# Side-chain replacements in an antibody Fv against the gonococcal ferric uptake regulator

The target was the ferric uptake regulation protein of *Neisseria gonorrhoeae*, an iron-responsive regulator of transcription. The site was a largely helical surface, with hydrophobic side chains bordered by several arginines.

Target sequence: MEKFSNIAQLKDSGLKVTGPRLKILDLFEKHAEEHLSAEDVYRILLEEGVEIGVATIYRVLTQFEQAGILQRHHFETGKAVYELDKGDHHDHIVCVKCGEVTEFHNPEIEALQDKIAEENGYRIVDHALYMYGVCSDCQAKGKR

Starting Fv: VH: QITLKESGPTLVKPTQTLTLTCTFSGFSHNVDLVLDSWIRQPPGKALEWLASILGKDLKTYNPSLKSRLTVTKDTSKNQVVLTMTNMDPVDTATYYCARFEPLDRIYWGQGTLVTVSS VL: DIQMTQSPSSLSTSVGDRVTITCRASQDIDDDLAWYQQKPGKAPKLLIYDATKLRSGVASRFSGSGSGTDFTFTISSLQPEDVATYFCQQLFGPHTTFGQGTKLEIK

Predicted starting complex, target first:
């Protein structure tokens, strides 16, 4: 059932259906709330006994980004990460101690961004907001 | 603009251990996925992959040679090191390091000929 | 491991001729195949990546086609500087493998 839905999604995106593409798409759907690097994808597939080469993984991730299946982020704390493109805008808070990422959307922040842009003679066509802090779990462990 | 250079001995006696170093220059940080590999070519023969290291420490080896090979990476020195034990005259080859990045960003070193003889 | 079978092993032809070299993979490797040119004493030079895509700065007379298991490399009009050995590489599996090469000569 899920496999047939993924086949349709690849075809609708104009991508040829291949074993690696199906496996990587399934991986992101199972990890839909996570931000994964290319190394994370490789290690997860290896743990599942799936032997896909590194070059293939990077090629598929690039194709999925170009097709709008994945969104790519480059956080200041590390390598680029990928997530399923949910089709909606959201911003990120990153824990500098453990790397946990919290997604949010706040219309009041959006309105302030628009106001600031207008006051400076700009119209916003796109933006990305990344905040860096310490999550509640790390604060409880004394990591301030 | 990445440049790779292999260094190490060019003559090794049978049973000795070969250590080769690949030094990268012109490399910029923040490359998401970097696969560094060692590949050899015996005179007049096809290329043979030996070992790779993905990113910092995920290593893969040619299964037929795995017991003789070790690959390590020192990112502070921009170096990838191959160690191959119990060298034999059949191991005489030109040894290359290469960096495989996605798309057309594939870079090879100049190669170094290693001769194994008494 | 994925075996790459390349043919022919050698080819002698004339300047201006069309050259065709094939690689066959022992299993489906999608488009994850590269074509290289290697001249004596030199490192391999990448010509084609992703089976069909020409590397920046490579002459347009070089081309690649195919996907899955059967791949073709073509030189549309052979030039004297194209004398070299050509080979394919699969990057699909965890253990990259190479075709045995085709030595190209001019009559």
């Amino acid at each position: 059932m899920e496999k047939f839905s993924n086949i349709a999604q690849l075809k609708d995106s104009g991508l040829k259906v291949t074993g690696p593409r199906l496996k990587i798409l399934d991986l992101f759907e199972k990890h839909a709330e996570e931000h994964l690097s290319a190394e994370d994808v490789y290690r997860i597939l290896l743990e599942e006994g799936v032997e896909i080469g590194v070059a293939t993984i990077y090629r598929v991730l690039t194709q999925f980004e170009q097709a709008g299946i994945l969104q790519r982020h480059h956080f200041e704390t590390g390598k680029a990460v990928y997530e399923l493109d949910k089709g909606d805008h959201h911003d990120h808070i990153v824990c500098v101690k453990c790397g946990e990422v919290t997604e949010f959307h706040n219309p009041e922040i959006e309105a302030l961004q628009d106001k600031i842009a207008e006051e400076n003679g700009y119209r916003i066509v796109d933006h990305a907001l990344y905040m860096y802090g310490v999550c509640s779990d790390c604060q409880a462990k004394g990591k301030r | 603009q990445i440049t790779l250079k292999e260094s190490g001995p060019t003559l090794v006696k049978p049973t000795q251990t070969l250590t080769l170093t690949c030094t990268f220059s012109g490399f910029s940080h923040n490359v998401d996925l970097v696969l560094d590999s060692w590949i050899r070519q015996p005179p007049g023969k096809a290329l043979e992959w030996l070992a790779s290291i993905l990113g910092k420490d995920l290593k893969t080896y040619n299964p037929s040679l795995k017991s003789r090979l070790t690959v390590t990476k020192d990112t502070s020195k921009n170096q990838v090191v191959l160690t191959m034990t119990n060298m034999d005259p059949v191991d005489t080859a030109t040894y290359y390091c290469a960096r495989f990045e996605p798309l057309d960003r594939i870079y090879w070193g100049q190669g170094t000929l290693v001769t194994v003889s008494s | 491991d994925i075996q790459m079978t390349q043919s022919p092993s050698s080819l002698s032809t004339s300047v201006g001729d069309r050259v065709t070299i094939t690689c066959r993979a022992s299993q489906d490797i999608d488009d994850d195949l590269a074509w290289y040119q290697q001249k004596p004493g030199k490192a391999p030079k990448l010509l084609i990546y992703d089976a069909t895509k020409l590397r920046s700065g490579v002459a347009s007379r070089f081309s690649g086609s195919g996907s899955g298991t059967d791949f073709t490399f073509t030189i549309s009009s052979l030039q004297p500087e194209d004398v070299a050995t050509y080979f394919c590489q699969q990057l699909f599996g965890p253990h990259t493998t190479f075709g045995q090469g085709t030595k190209l000569e001019i009559k």

All structures and effects on binding came from computational prediction, and none was measured. Numbering is sequential along each chain and follows no antibody scheme. Binder residues are marked heavy-chain or light-chain, and unmarked residues belong to the target. Each variant was made from the parent sequence, meaning the best design up to that point.

## Light-chain G93S

The prediction placed this CDR-L3 replacement above the starting design. Glycine had only grazed G53, and serine grazed E51 and G53, which explained little. The benefit may have been indirect, since heavy-chain L58 and T60 gained packing against L46. This variant became the parent sequence.

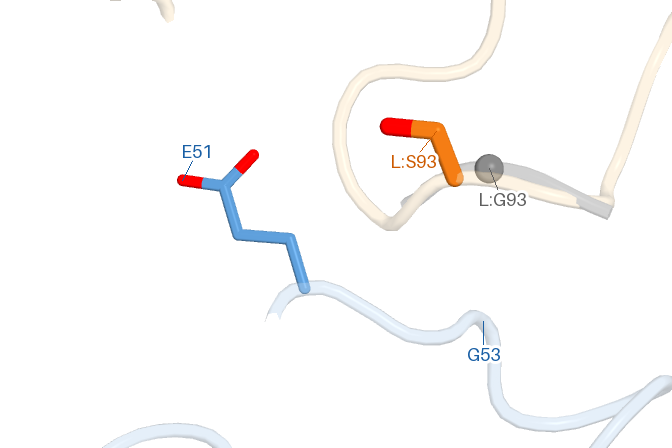
Light-chain G93S near E51 and G53, with the old side chain gray, the new one orange and target residues blue. Each close-up shows one of several predicted models, with close polar atoms joined by dashes; a bond that most other predictions lack is treated as absent in the text.

## Heavy-chain L33K, L35Y and T60W; light-chain D31W

The predicted effect on binding was strongly unfavorable. In the parent sequence, heavy-chain L33 and L35 in CDR-H1 had covered V54, and heavy-chain T60 in CDR-H2 had rested on L46. The variant could not be placed reliably. Added charge or bulk may have disrupted this hydrophobic packing, but no single replacement could be blamed.

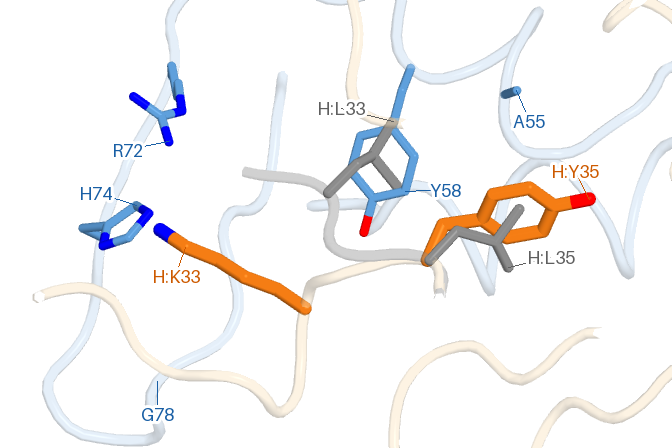
Heavy-chain L33K and L35Y with A55, Y58, R72, H74 and G78, the old binder overlaid on the new pose.

## Heavy-chain L35V

With this replacement, predicted affinity held. The shorter valine still reached V54, suggesting that either small aliphatic side chain could serve here. With no clear gain, leucine was kept.

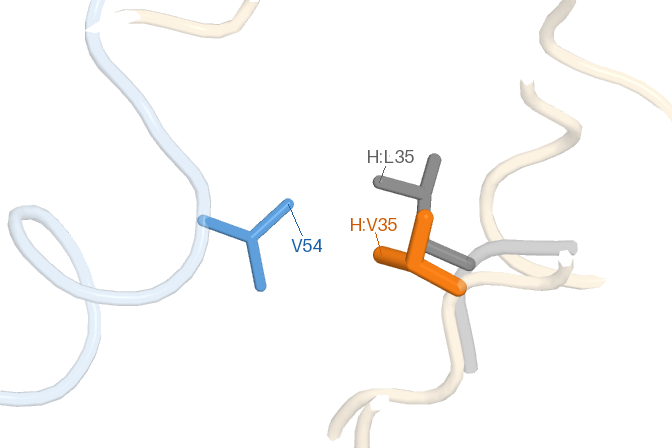
Heavy-chain L35V beside V54.

## Heavy-chain D32E and L58V; light-chain D32I and F92D

Computationally, this variant bound far more favorably than the parent sequence. Heavy-chain E32 in CDR-H1, one methylene longer than aspartate, kept the R72 salt bridge, packed against A38 and Y82, and hydrogen-bonded to Y82. Heavy-chain V58 in CDR-H2 retained Y42 and R43 but lost L46.

Light-chain I32 in CDR-L1 gave up a T56 hydrogen bond and an R59 salt bridge, while light-chain D92 in CDR-L3 traded P20 packing for its own bond to T56. All four replacements were carried forward, with the credit shared.

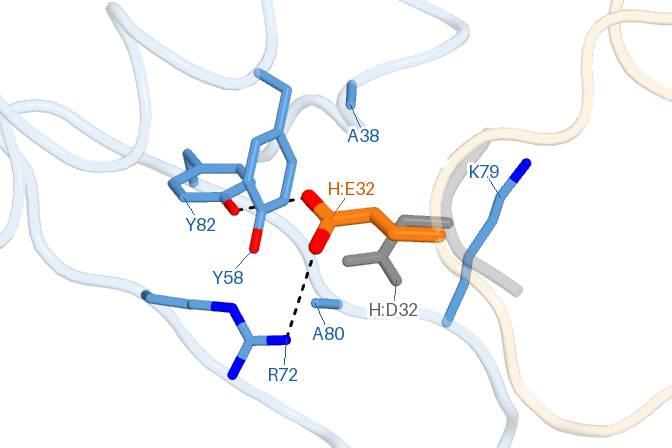
Heavy-chain D32E among A38, R72, A80 and Y82.

## Heavy-chain N30Y; light-chain D30A, D31W and P94K

These replacements greatly destabilized the modelled complex. Light-chain D30 and D31 in CDR-L1 lost their salt bridges to R21 and R59, and heavy-chain E32 lost Y82. Light-chain K94 in CDR-L3 paired with E51, light-chain W31 lay against R59 and Q63, and heavy-chain Y30 reached G78, but these gains apparently did not compensate.

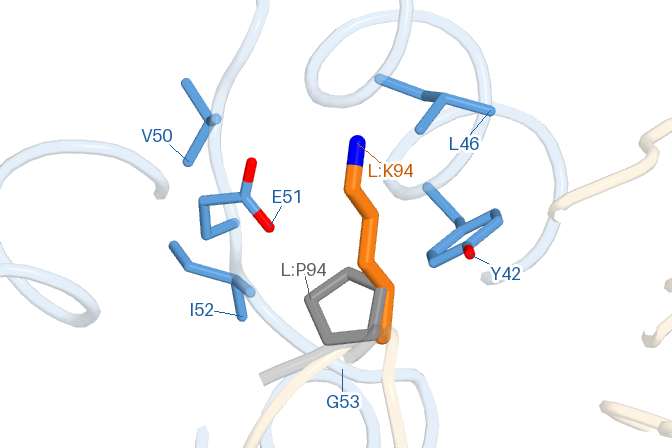
Light-chain P94K near Y42, L46 and E51.

## Heavy-chain L33I, K56N and L103Q; light-chain D92Y

The predicted interface was about as good as that of the parent sequence. Light-chain Y92 packed against P20 and T56 and kept the backbone hydrogen bond to G53, while heavy-chain N56 in CDR-H2 hydrogen-bonded to E39. Meanwhile, heavy-chain I33 and Q103, the latter in CDR-H3, no longer packed against Y58. Gains and losses may have cancelled, and nothing was retained.

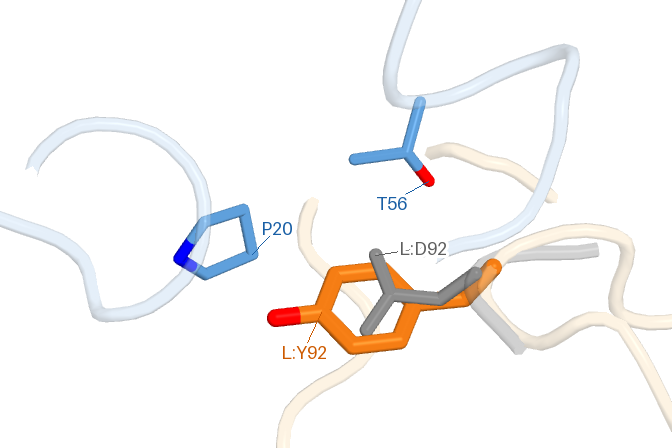
Light-chain D92Y beside P20 and T56.

## Heavy-chain L33I and T60V; light-chain D31S and D92Y

Modelling placed this variant below the parent sequence. Heavy-chain I33 and light-chain Y92 repeated their contacts from the previous variant, while heavy-chain V60 only brushed L46. Light-chain S31 could not form a salt bridge with R59, and light-chain D50 lost its bridge too. Depriving that arginine of both partners was a plausible cost.

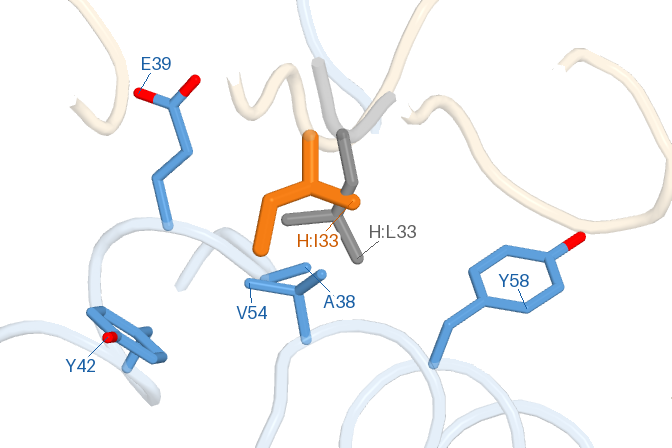
Heavy-chain L33I among A38, E39, V54 and Y58.

## Light-chain D30Q and S93R

The computed effect of this pair was neutral. Light-chain Q30 gave up the R21 salt bridge, and light-chain R93, like serine, only skimmed E51 and G53. The R21 bridge therefore looked dispensable, although a bridge gained between heavy-chain D57 and R43 may have masked its loss.

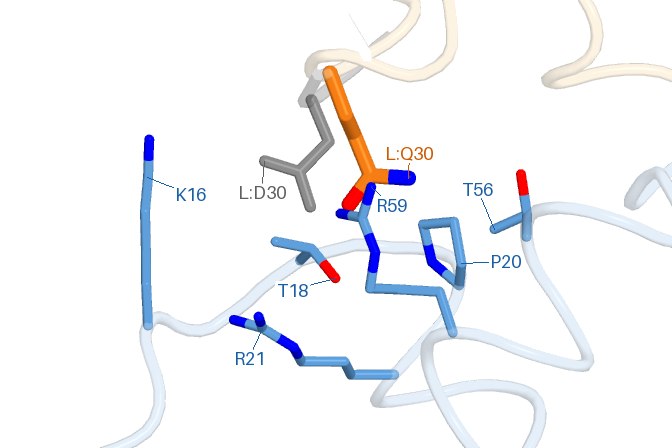
Light-chain D30Q near T18, P20, R21 and T56.

## Light-chain D31T

Expected affinity held after this replacement. Threonine hydrogen-bonded to R59 where aspartate had formed a salt bridge, and neighboring light-chain D30 picked up a bridge to that arginine. The loop's acidic residues seemed able to cover for one another.

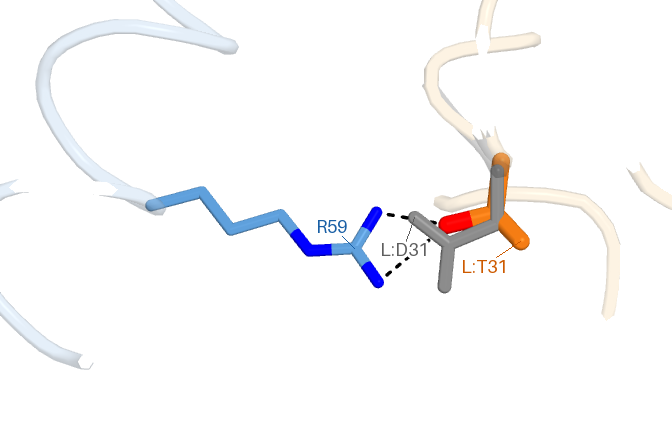
Light-chain D31T beside R59.

## Light-chain D28E and P94Y

In the model, this variant bound comparably to the parent sequence. Light-chain E28 in CDR-L1 formed a salt bridge with K16, whereas aspartate had lacked a stable partner. Light-chain Y94 kept Y42 and E51 but exchanged I52 and G53 for L46. The extra bridge brought no net gain, and neither replacement was kept.

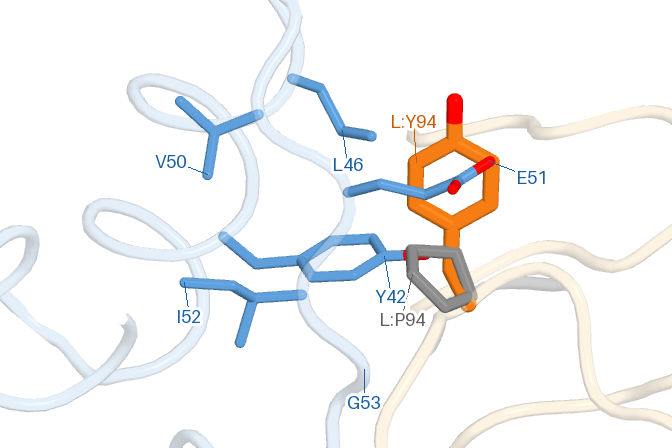
Light-chain P94Y near Y42, L46 and E51.

## Heavy-chain L33F

This replacement left the predicted stability of the complex about unchanged. Phenylalanine kept leucine's contacts with A38, V54 and Y58 and added E39 and I57, so the patch had room for a ring. Packing was lost between heavy-chain E32 and Y82 and between light-chain P94 and Y42, perhaps offsetting the gain.

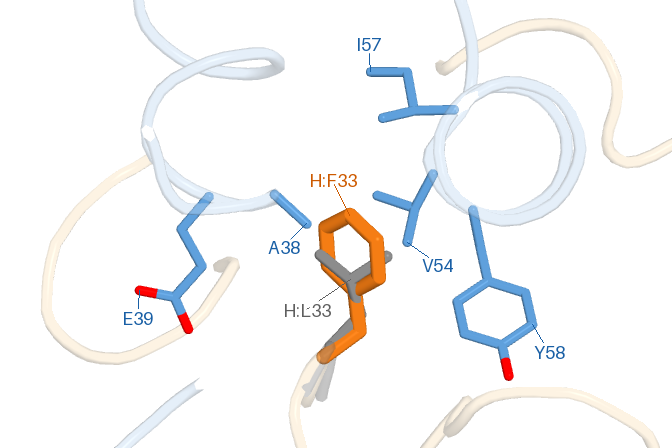
Heavy-chain L33F among A38, E39, V54, I57 and Y58.

## Light-chain I32E

The computed interface was far worse than that of the parent sequence. Isoleucine had sat loosely beside A55, T56 and R59, and with glutamate no dependable binding geometry emerged. Charge alone was an unlikely explanation, since aspartate here had once paired with R59. The longer acid may have fitted poorly near light-chain D92, now also acidic, but no contacts could confirm this.

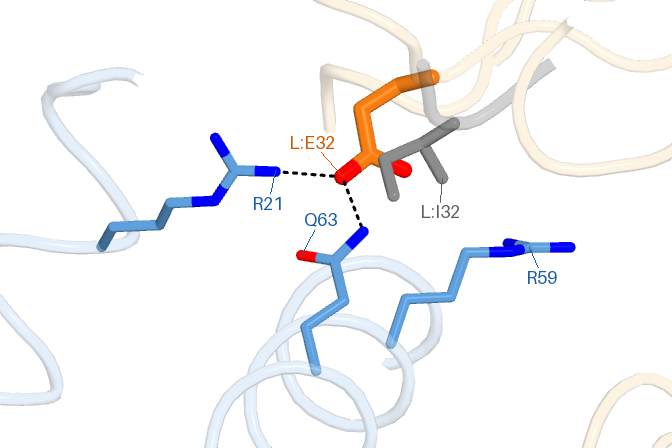
Light-chain I32E with R21, R59 and Q63, the old binder overlaid on the new pose.

## Light-chain I32S and P94L

The prediction put this pair level with the parent sequence. Light-chain S32 hydrogen-bonded to T56 and R59. Light-chain L94 gained a backbone hydrogen bond with E51, plausibly because leucine has the amide hydrogen that proline lacks. However, heavy-chain E32 lost its R72 bridge and Y82 packing, which may have erased any benefit.

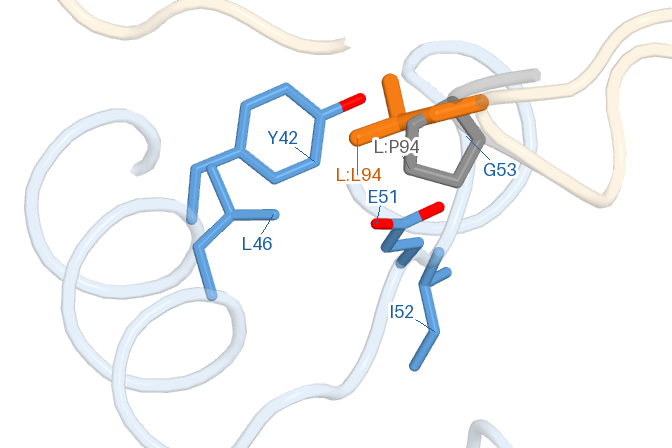
Light-chain P94L near Y42, E51 and G53.

## Heavy-chain L54W and K56N

This CDR-H2 pair was predicted to be strongly unfavorable for binding. Heavy-chain L54 had nestled against E39, Y42 and V54, and the variant yielded no trustworthy arrangement. Because heavy-chain K56N had appeared in a neutral variant, the bulky tryptophan was the likelier cause, though it was not tested alone.

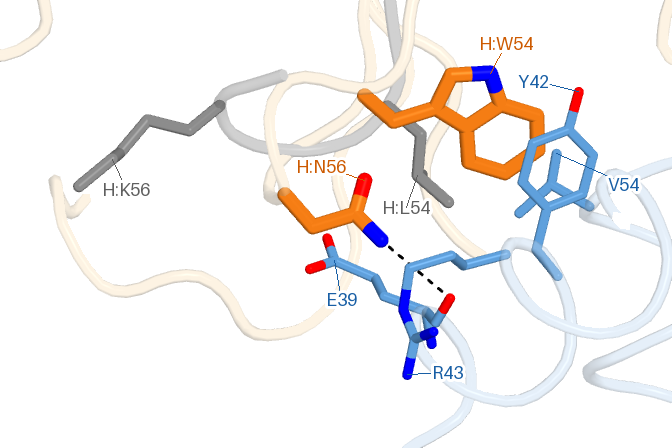
Heavy-chain L54W and K56N with E39, Y42, R43 and V54.

## Heavy-chain L33E; light-chain D30L, D50Y and D92E

As a result of these replacements, predicted affinity decreased. Heavy-chain E33 left A38 and V54 for K79 and A80, as might be expected of a charge avoiding a hydrophobic patch, and heavy-chain E32 lost its bonds to R72 and Y82. Light-chain L30 and Y50 offered packing in place of salt bridges to R21 and R59, while light-chain E92 preserved the G53 backbone bond. Any of the losses could have contributed.

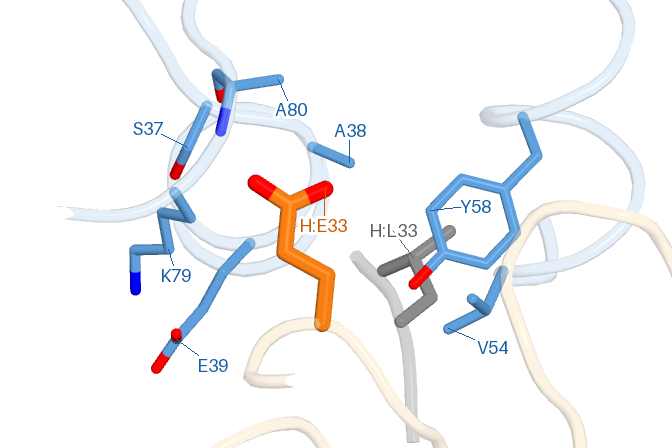
Heavy-chain L33E with A38, V54, Y58, K79 and A80.

## Heavy-chain L33M, V58D and P102L; light-chain P94S

Computationally, this variant bound about as well as the parent sequence. Heavy-chain M33 extended its packing to E39 and I57, heavy-chain D58 formed a salt bridge with R43, and heavy-chain L102 in CDR-H3 stayed on Y58. Light-chain S94 made the E51 backbone bond but lost packing against Y42, I52 and G53. These exchanges seemed to balance, and none was kept.

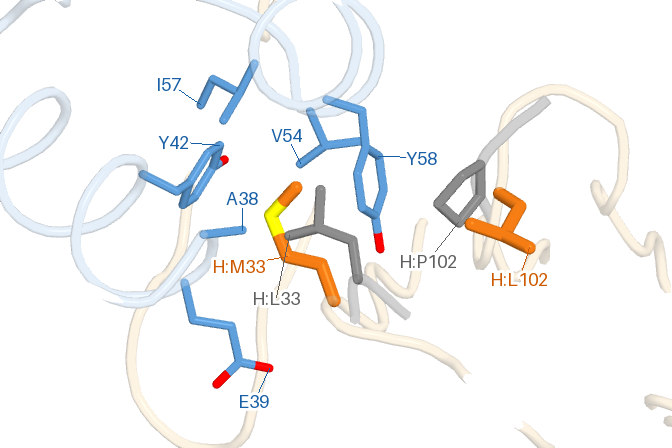
Heavy-chain L33M and P102L near A38, V54, I57 and Y58.

## Heavy-chain L33I; light-chain P94V

This pair stabilized the modelled complex. Light-chain V94 gave up I52 and G53 but combined the E51 backbone bond with Y42 packing, whereas leucine and serine had made the bond without Y42, and lysine and tyrosine the reverse. Heavy-chain I33 kept A38 and V54 and released Y58. Earlier variants carrying it had not improved, which pointed toward the valine without isolating it. Both replacements entered the parent sequence.

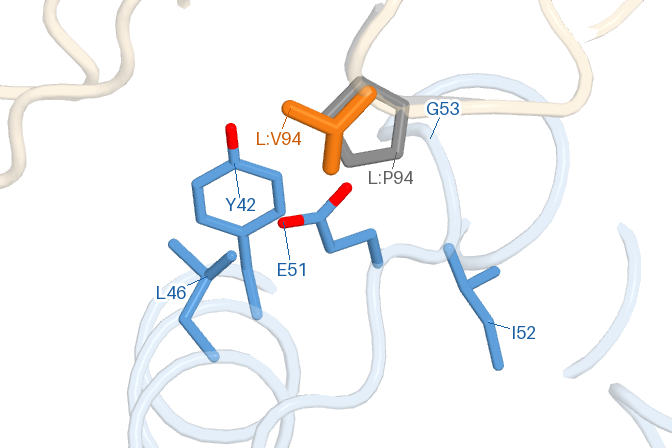
Light-chain P94V near Y42, E51, I52 and G53.

## Heavy-chain E32D and T60V

The predicted interface was worse than that of the new parent sequence. Heavy-chain D32 kept R72 and Y58 but no longer reached A80 or Y82, while heavy-chain V60 still packed against L46. Lost reach was a reasonable explanation, but heavy-chain T60V had also appeared in an earlier unfavorable variant, and heavy-chain D57 now approached the like-charged E39.

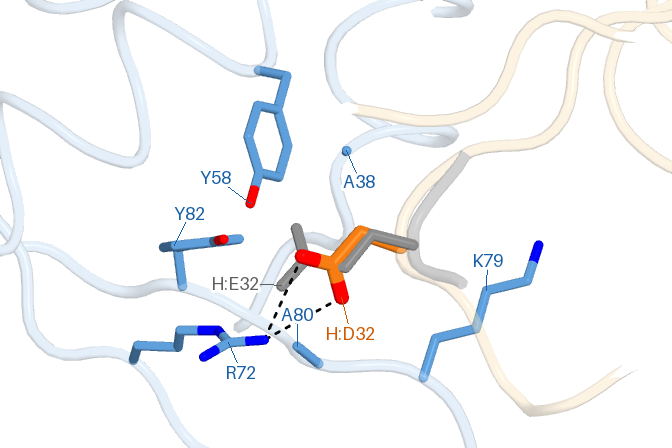
Heavy-chain E32D among Y58, R72, A80 and Y82.

## The final design

The best design was the variant that added heavy-chain L33I and light-chain P94V. It also carried heavy-chain D32E and L58V and light-chain D32I, F92D and G93S. Its interface was modelled with confidence, and it was predicted to bind far better than the starting Fv.

Final Fv: VH: QITLKESGPTLVKPTQTLTLTCTFSGFSHNVEIVLDSWIRQPPGKALEWLASILGKDVKTYNPSLKSRLTVTKDTSKNQVVLTMTNMDPVDTATYYCARFEPLDRIYWGQGTLVTVSS VL: DIQMTQSPSSLSTSVGDRVTITCRASQDIDDILAWYQQKPGKAPKLLIYDATKLRSGVASRFSGSGSGTDFTFTISSLQPEDVATYFCQQLDSVHTTFGQGTKLEIK

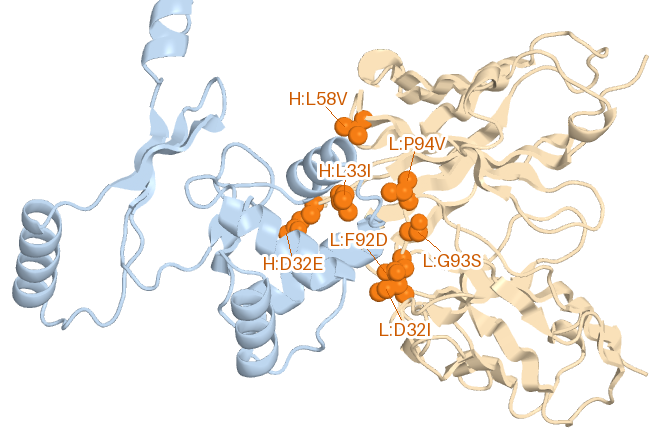
The final complex, with the target pale blue, the binder pale orange and side chains that differ from the start as orange spheres.

## What this target wants from a binder

The predictions favored hydrophobic cover for A38, Y42, V54 and Y58, supplied by heavy-chain positions 33, 35, 54, 58, 102 and 103. Moderately sized aliphatic side chains sufficed, and extra bulk brought no evident gain. Beside this patch, the best designs had glutamate at heavy-chain 32, long enough to engage both R72 and Y82.

On the light chain, the predictions favored acidic partners for R59, at light-chain 31 and 50, although threonine could stand in at the former. Light-chain 92 kept its G53 backbone bond with every side chain tried, and serine was preferred to glycine at light-chain 93. At light-chain 94, the best design had a compact valine that touched Y42 and bonded to the E51 backbone.

The predictions argued against glutamate at light-chain 32, where isoleucine or serine was accommodated. Less certainly, because the replacements came in groups, they also disfavored charge at heavy-chain 33, tryptophan at heavy-chain 54, and removing several light-chain salt bridges at once.